The target is a YjcQ family protein from Bacillota, and the sequence shown may be one domain of it. The binder is a 67-residue minibinder.

Target sequence: MNRKRAMYALLREIERGNEPTFKDFGLTNEMFGEIVELAMNEKLIADAIVKRAGCGNKVIYVILSNAKITMRGLDYLEENSALKKAYKGVKEIISWIH

Starting binder sequence: MTIEELADRIAENEFNPEVKVEAIKEIKKLNPDDDDIAYAIQLLSKKGMSDKQLEKFESKILKFLNQ

The predicted pose of the binder on its target:
């Protein structure tokens, strides 16, 4: 899985006001949660929820209903302008990152 | 019925416990894995279900699946 493309697609959809799911990415919930957490830790987005619990601290779910792109996230999208031309939208994410 | 259809039913009947209990029973019949449950929860959130109702759903479905 191409992590740079996955991050770009995530940020673009959140910037558009959309709430993509792990199924849109063809990922497990665990892998999707890791990408969302990375975006939050890098301050590219804010107010996403990645709920972890239980033995092994696994991702239970991801909530994007209040997620917002930050100014740093907008800079990320601009700095990766070549990906802007290649990204075709949510229905093409799976083929683009796999 | 799919997870998506059952989640829609639950979200449309947020204040009807009988409809929600029946929908959860139908989800169990699908032998859902962890990803299916996570998907249902994310769908309920997208449909506007409150955080309190999401916690109740998570708690009920996880207890049910661990039996």
């Amino acid at each position: 899985m191409n992590r740079k493309r996955a991050m770009y697609a995530l940020l673009r959809e959140i910037e558009r006001g959309n709430e993509p799911t792990f199924k849109d990415f063809g990922l497990t919930n665990e892998m999707f949660g890791e990408i969302v957490e990375l975006a939050m830790n890098e301050k590219l987005i804010a107010d996403a929820i990645v709920k972890r619990a239980g033995c092994g601290n696994k991702v239970i779910y991801v909530i994007l209903s209040n997620a917002k792109i930050t100014m740093r996230g907008l800079d990320y999208l601009e700095e990766n302008s070549a990906l802007k031309k290649a990204y075709k939208g949510v229905k093409e994410i799976i083929s683009w990152i796999h | 019925m799919t997870i998506e259809e059952l989640a829609d039913r639950i979200a449309e009947n947020e204040f009807n416990p009988e409809v929600k209990v029946e929908a959860i029973k139908e989800i169990k019949k699908l032998n859902p894995d962890d990803d299916d449950i996570a998907y249902a929860i994310q769908l309920l959130s997208k449909k506007g279900m409150s955080d309190k109702q999401l916690e109740k759903f998570e708690s009920k479905i996880l207890k049910f699946l661990n039996q």

Everything said here about structure and binding comes from computer prediction; none of it has been measured.

The first mutation is D51V, in helix 4 of the binder. The starting design has no confident predicted pose, so no contacts can be assigned to D51. With respect to the target, does the D51V mutant bind more tightly than the starting design?

Prediction: Yes, it binds much more tightly, and D51V is carried forward. A confident pose now appears, with V51 of the binder packed against the target's I49. The likely reason is polarity: a charged acid gives way to a small greasy side chain that suits a greasy neighbor.

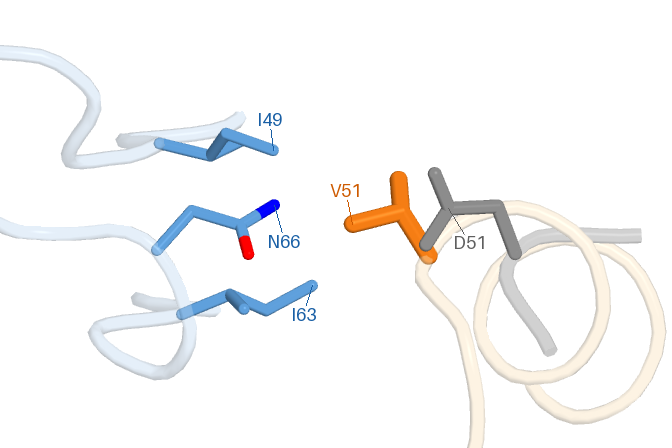
Close-up of D51V with the target's I49, I63 and N66; the old side chain is gray, the new one orange and the target's residues blue. Throughout, dashed lines are the polar contacts of just the one model drawn; only those that persist from model to model count as bonds in the text.

Next comes I41M, in helix 3. In the best design so far, the binder's I41 packs on the target's Y61. Had the binder carried M41, would it have held onto the target more firmly?

Prediction: No, less firmly, so I41 stays. M41 still packs on Y61, and neighbors even gain contacts: the binder's Q42 reaches V62, while its S45 packs on I63 and hydrogen-bonds to S65. More contacts do not mean a better design here. Perhaps the longer, more flexible methionine fills the space less well than isoleucine.

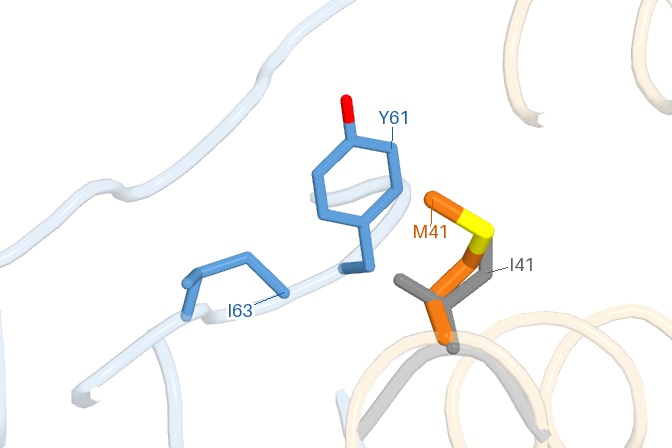
Close-up of I41M with the target's Y61 and I63.

Consider A23Y, in helix 2 of the binder. A23 has no steady contact with the target. Should I expect this mutation to leave binding to the target intact, or change it?

Prediction: Change it, for the better; Y23 joins the best design so far. Yet Y23 has no steady contact with the target either, so the contacts do not explain the gain. An effect on the binder's own fold is possible, but nothing here shows it.

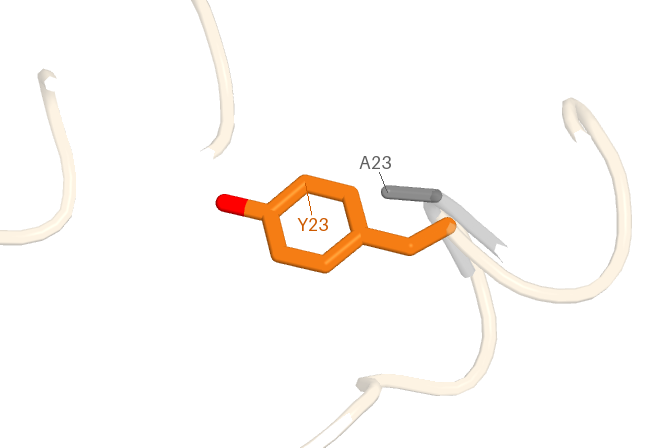
Close-up of A23Y, where no target residue is close enough to be drawn.

Now take I41T. The binder's I41 packs on the target's Y61 and I63. I need a binder at least as good as the best design so far. Does the I41T mutant clear that bar?

Prediction: No, it falls short, and I41 stays. T41 keeps Y61 but loses I63, and elsewhere the binder's K46 no longer packs on T21. Threonine is smaller and more polar than isoleucine, which probably leaves this greasy patch less well covered.

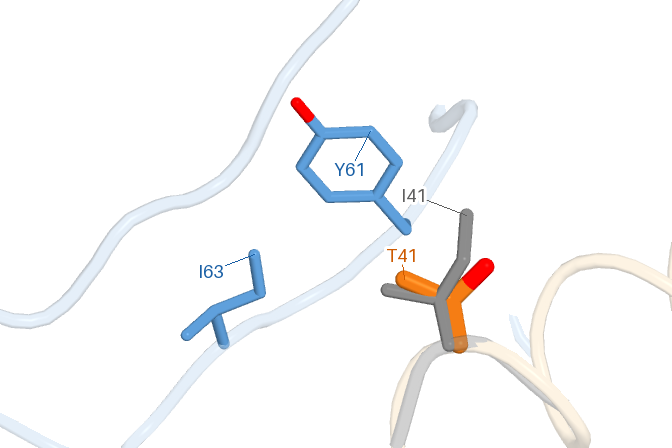
Close-up of I41T with the target's Y61 and I63.

The mutation I27L swaps one greasy residue for another of the same size in helix 2, where I27 has no steady contact with the target. Does the I27L mutant bind the target more tightly than the best design so far?

Prediction: No, binding is essentially unchanged, and I27 is kept. L27 also makes no steady contact. Helix 3 does shift its contacts: D35 hydrogen-bonds to the backbone of N29, A38 packs on Y61, and Q42 trades its hydrogen bonds to the backbone of F22 and V62 for one to the backbone of P20, while I41 loses I63. The prediction apparently tolerates this rearrangement.

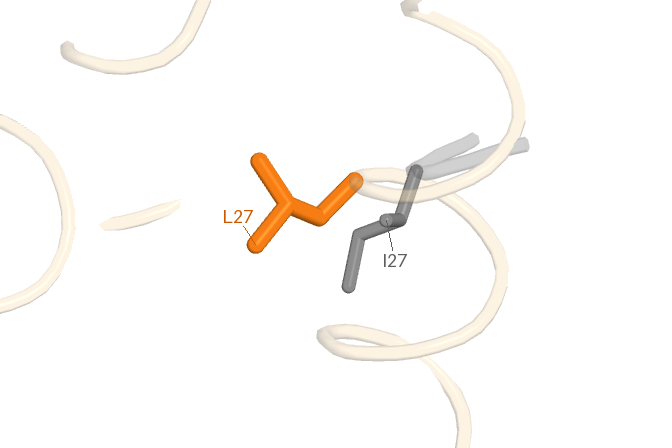
Close-up of I27L, where no target residue is close enough to be drawn.

D35R reverses a charge in helix 3. The binder's D35 packs on the target's F22. Had the binder carried R35, would it have gripped the target more firmly?

Prediction: No, far less firmly; D35 stays. The confident pose disappears, so there are no new contacts to read. Arginine is longer and carries the opposite charge, and either change could disturb this spot.

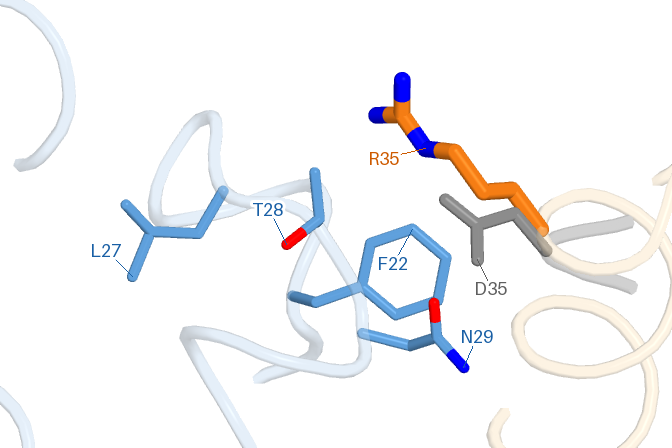
Close-up of D35R with the target's F22, L27, T28 and N29.

The next mutant joins two mutations, S45K + E58Y. S45, in helix 3, hydrogen-bonds to the target's E19. E58, in helix 4, forms a salt bridge with the target's K51 and packs on I60 and Y61. Should I expect the pair to leave binding intact, or change it?

Prediction: Change it, much for the worse, so both original residues stay. Again no confident pose remains. Charge alone would not predict this at position 45, since lysine should suit the acidic E19. Both new side chains are bulkier, which may matter, but the pair cannot show which mutation does the harm.

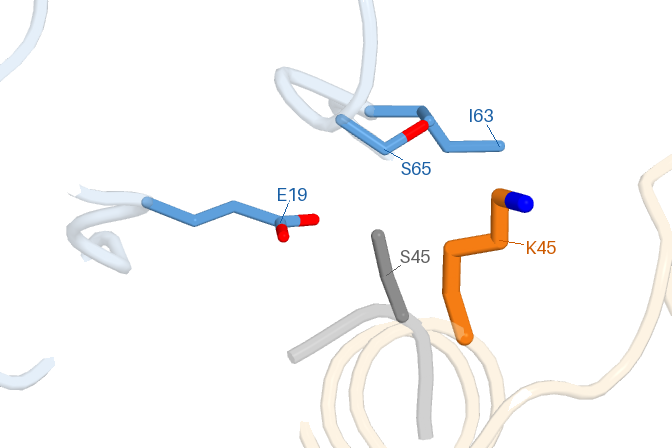
Close-up of S45K with the target's E19, I63 and S65.

E55D shortens an acid in helix 4. The binder's E55 makes only a marginal contact with the target's Y61. Is the E55D mutant at least as good as the best design so far?

Prediction: Yes, it matches it, though without a gain, so E55 is kept. D55 forms a salt bridge with the target's K51 and a hydrogen bond to Y61, and the binder's V51 now packs on I63. These polar contacts look attractive on paper; perhaps they sit too near the surface to add much.

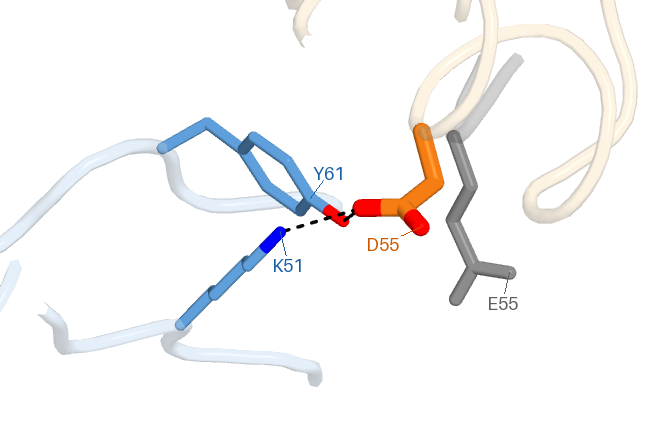
Close-up of E55D with the target's K51 and Y61.

E58Q removes a charge while nearly keeping the shape. The binder's E58 forms a salt bridge with the target's K51 and packs on I60 and Y61. Does the E58Q mutant bind more tightly than the best design so far?

Prediction: No, binding is essentially unchanged, and E58 stays for now. Q58 still packs on I60 and Y61 but gives up the salt bridge, and the binder's K46 loses its packing on T21. The salt bridge therefore seems to be worth little in the prediction.

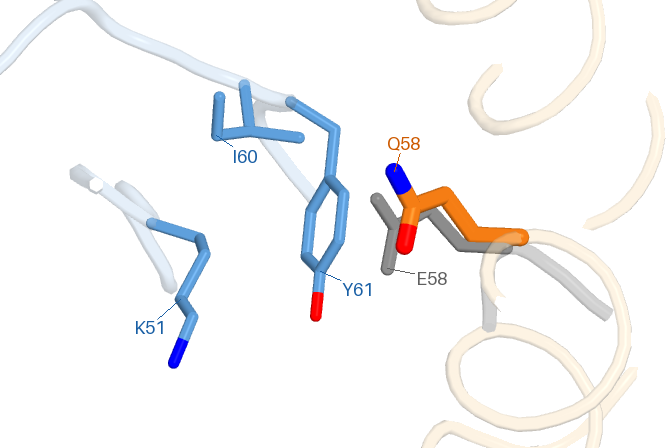
Close-up of E58Q with the target's K51, I60 and Y61.

L54D puts an acid in helix 4 where the binder's L54 packs on the target's I63. Had the binder carried D54, would it have held on more firmly?

Prediction: No, far less firmly; L54 stays. D54 has no steady contact with the target. Helix 3 shifts its contacts just as it does with I27L, which costs nothing there, so that shift alone is a poor explanation. More likely, a charged side chain cannot replace leucine's greasy packing.

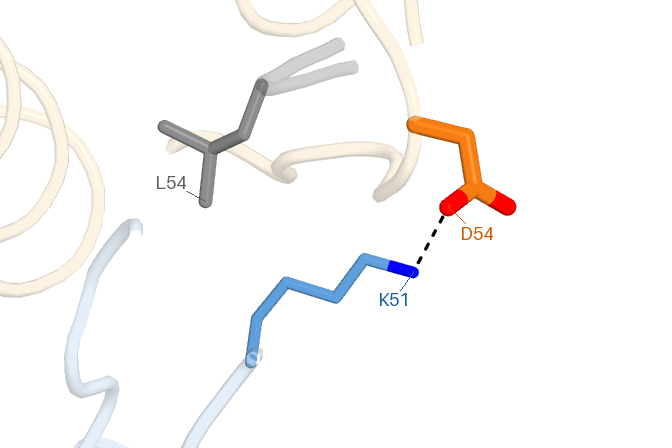
Close-up of L54D with the target's K51, the old binder laid onto the new pose.

Another double mutant carries F15D + A38G. F15 lies in a loop of the binder and has no steady contact with the target; A38, in helix 3, packs on the target's N29. Should I expect this pair to leave binding intact, or change it?

Prediction: Change it, much for the worse, and neither mutation is kept. D15 still touches nothing steadily, and G38 grazes F22, N29, I60 and Y61 without settling on any. The binder's I41 also loses I63. Glycine offers less to pack with, and F15D swaps a greasy ring for a charge, but together they leave the blame undivided.

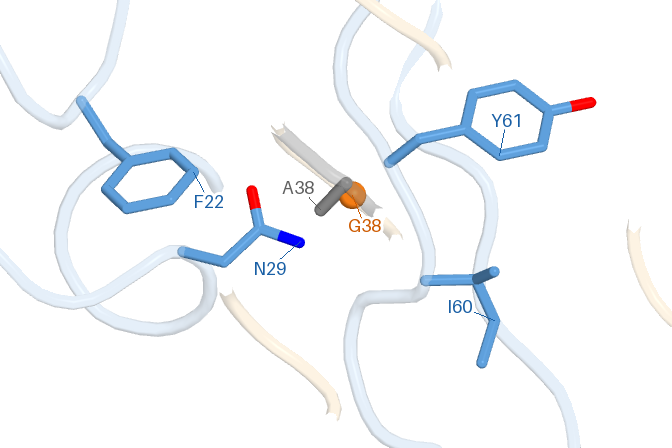
Close-up of A38G with the target's F22, N29, I60 and Y61.

E58H returns to helix 4, where the binder's E58 holds its salt bridge with the target's K51 and packs on I60 and Y61. I need a binder at least as good as the best design so far. Does the E58H mutant qualify?

Prediction: Yes, and it surpasses it, so H58 is carried forward. H58 loses the salt bridge but keeps I60 and Y61, and the binder's A38 now packs on Y61 too. Since Q58 also drops the charge without a gain, the aromatic ring of histidine may be what helps beside Y61.

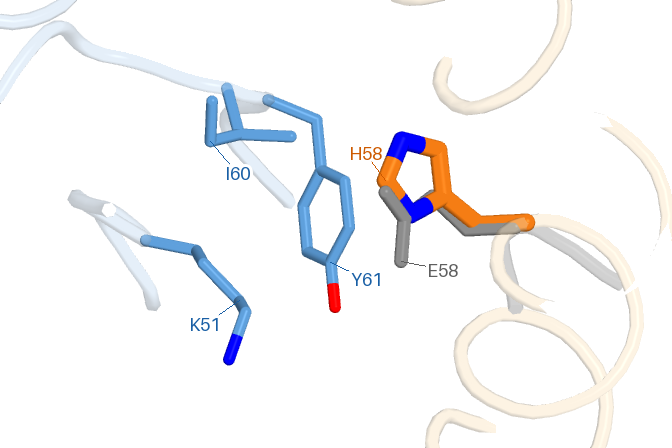
Close-up of E58H with the target's K51, I60 and Y61.

Q42L trades a polar side chain for a greasy one in helix 3. The binder's Q42 packs on the target's T21 and hydrogen-bonds to the backbone of F22 and V62. Does the Q42L mutant bind more tightly than the best design so far?

Prediction: No; binding is much weaker, and Q42 stays. L42 still packs on T21, but leucine cannot form those side-chain hydrogen bonds, which is the likely reason. Nearby, I41 loses I63 and Y39 loses T21.

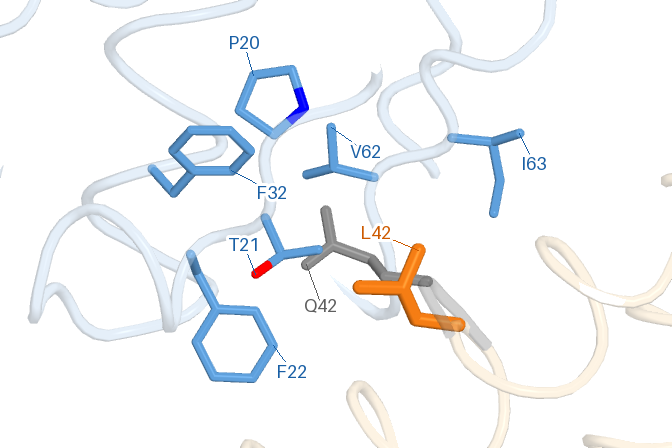
Close-up of Q42L with the target's P20, T21, F22, F32, V62 and I63.

The next mutant combines I27L + A40V, in helices 2 and 3. Neither I27 nor A40 has a steady contact with the target. Had the binder carried both mutations, would it have held on more firmly?

Prediction: Yes, more firmly, and both are carried forward. Neither L27 nor V40 touches the target steadily, so the contacts do not explain the gain. I27L alone made no difference in an earlier background, which hints at A40V or at the combination, but A40V is never tried by itself.

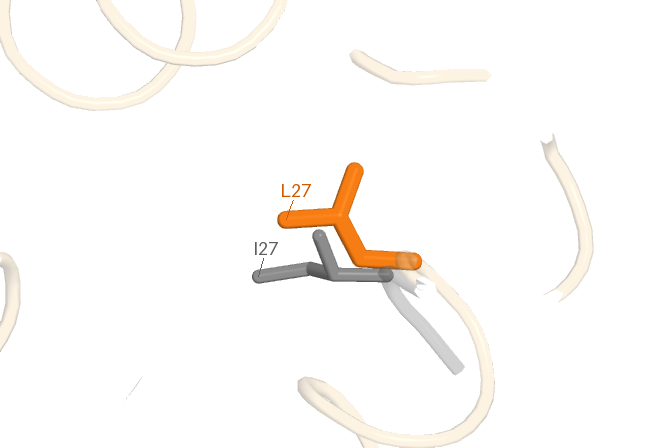
Close-up of I27L, where no target residue is close enough to be drawn.

A38G is now taken alone. The binder's A38 packs on the target's N29 and Y61. Should I expect the mutation to leave binding intact, or change it?

Prediction: Change it, for the worse; A38 stays. G38 has only glancing contact with F22, N29, I60 and Y61. Losing even a methyl group probably costs packing, and glycine also tends to loosen a helix. The drop is smaller than that of F15D + A38G, so F15D may have added harm, although the backgrounds differ.

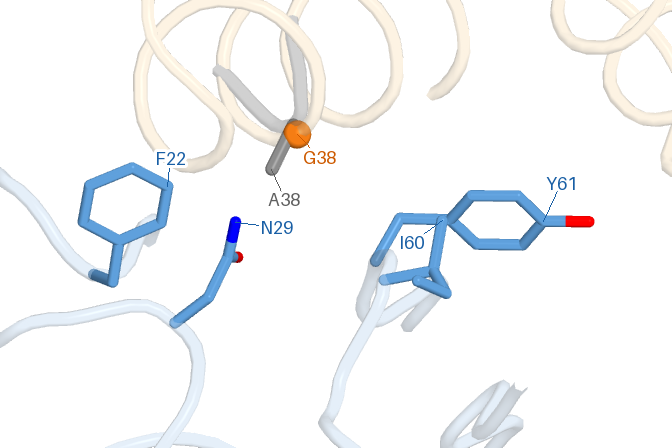
Close-up of A38G with the target's F22, N29, I60 and Y61.

Last is S59A, in helix 4, where S59 has no steady contact with the target. Is the S59A mutant at least as good as the best design so far?

Prediction: Yes, it matches it, but it adds nothing, and S59 is kept. A59 makes no steady contact either, which fits a small change away from the interface.

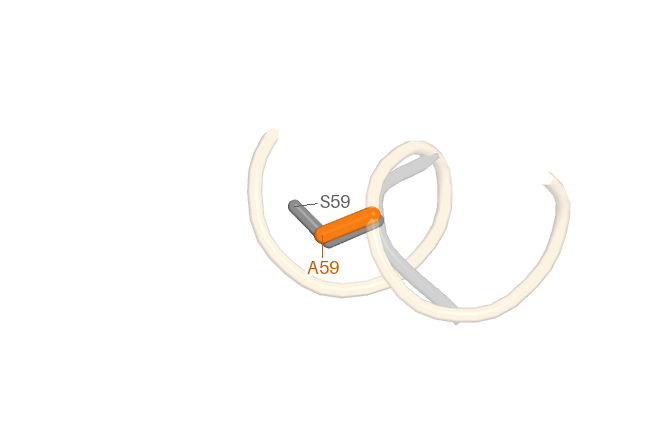
Close-up of S59A, where no target residue is close enough to be drawn.

The best design overall is therefore the one carrying A23Y, I27L, A40V, D51V and E58H, predicted to bind far better than the start.

Final binder sequence: MTIEELADRIAENEFNPEVKVEYIKELKKLNPDDDDIAYVIQLLSKKGMSVKQLEKFHSKILKFLNQ

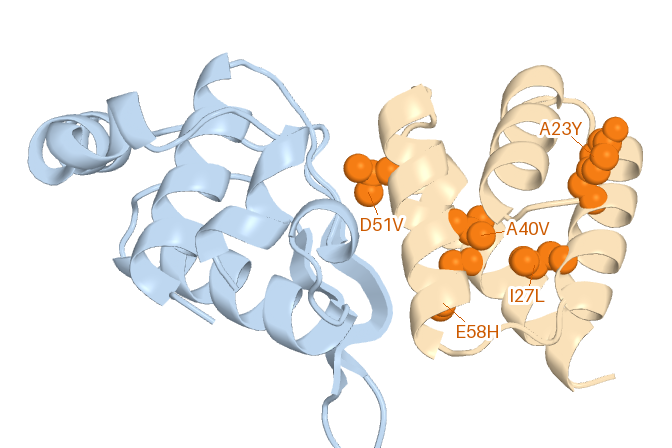
The whole final complex, with the target pale blue, the binder pale orange and the side chains that differ from the start shown as orange spheres.

What does this target want from a binder? The predictions favor two helices with different jobs. Helix 3 needs a mix. Position 41 favors isoleucine against the target's Y61 and I63; methionine and threonine both do worse. Position 42 favors glutamine, whose side chain hydrogen-bonds to the backbone of F22 and V62, and a greasy leucine there is costly. Position 38 favors alanine over glycine, and position 35 favors aspartate over arginine. Y39 packs on T21, F22 and K23, and K46 lies against E19 and T21, but neither is tested. S45 hydrogen-bonds to E19; its replacement by lysine fails only alongside E58Y, so that lesson stays open.

Helix 4 needs greasy side chains facing the target's strands: valine at 51 against I49 and leucine at 54 against I63. An acid at either position is predicted to be much worse. Position 58 favors histidine beside I60 and Y61, while a salt bridge to the target's K51 appears dispensable there and brings no gain at 55.

The things to avoid are charges in the greasy patches, lost hydrogen bonds to the target's backbone, and trust in contact counting alone. Mutations away from the interface can matter too: A23Y helps, as does I27L + A40V, for reasons the contacts do not reveal.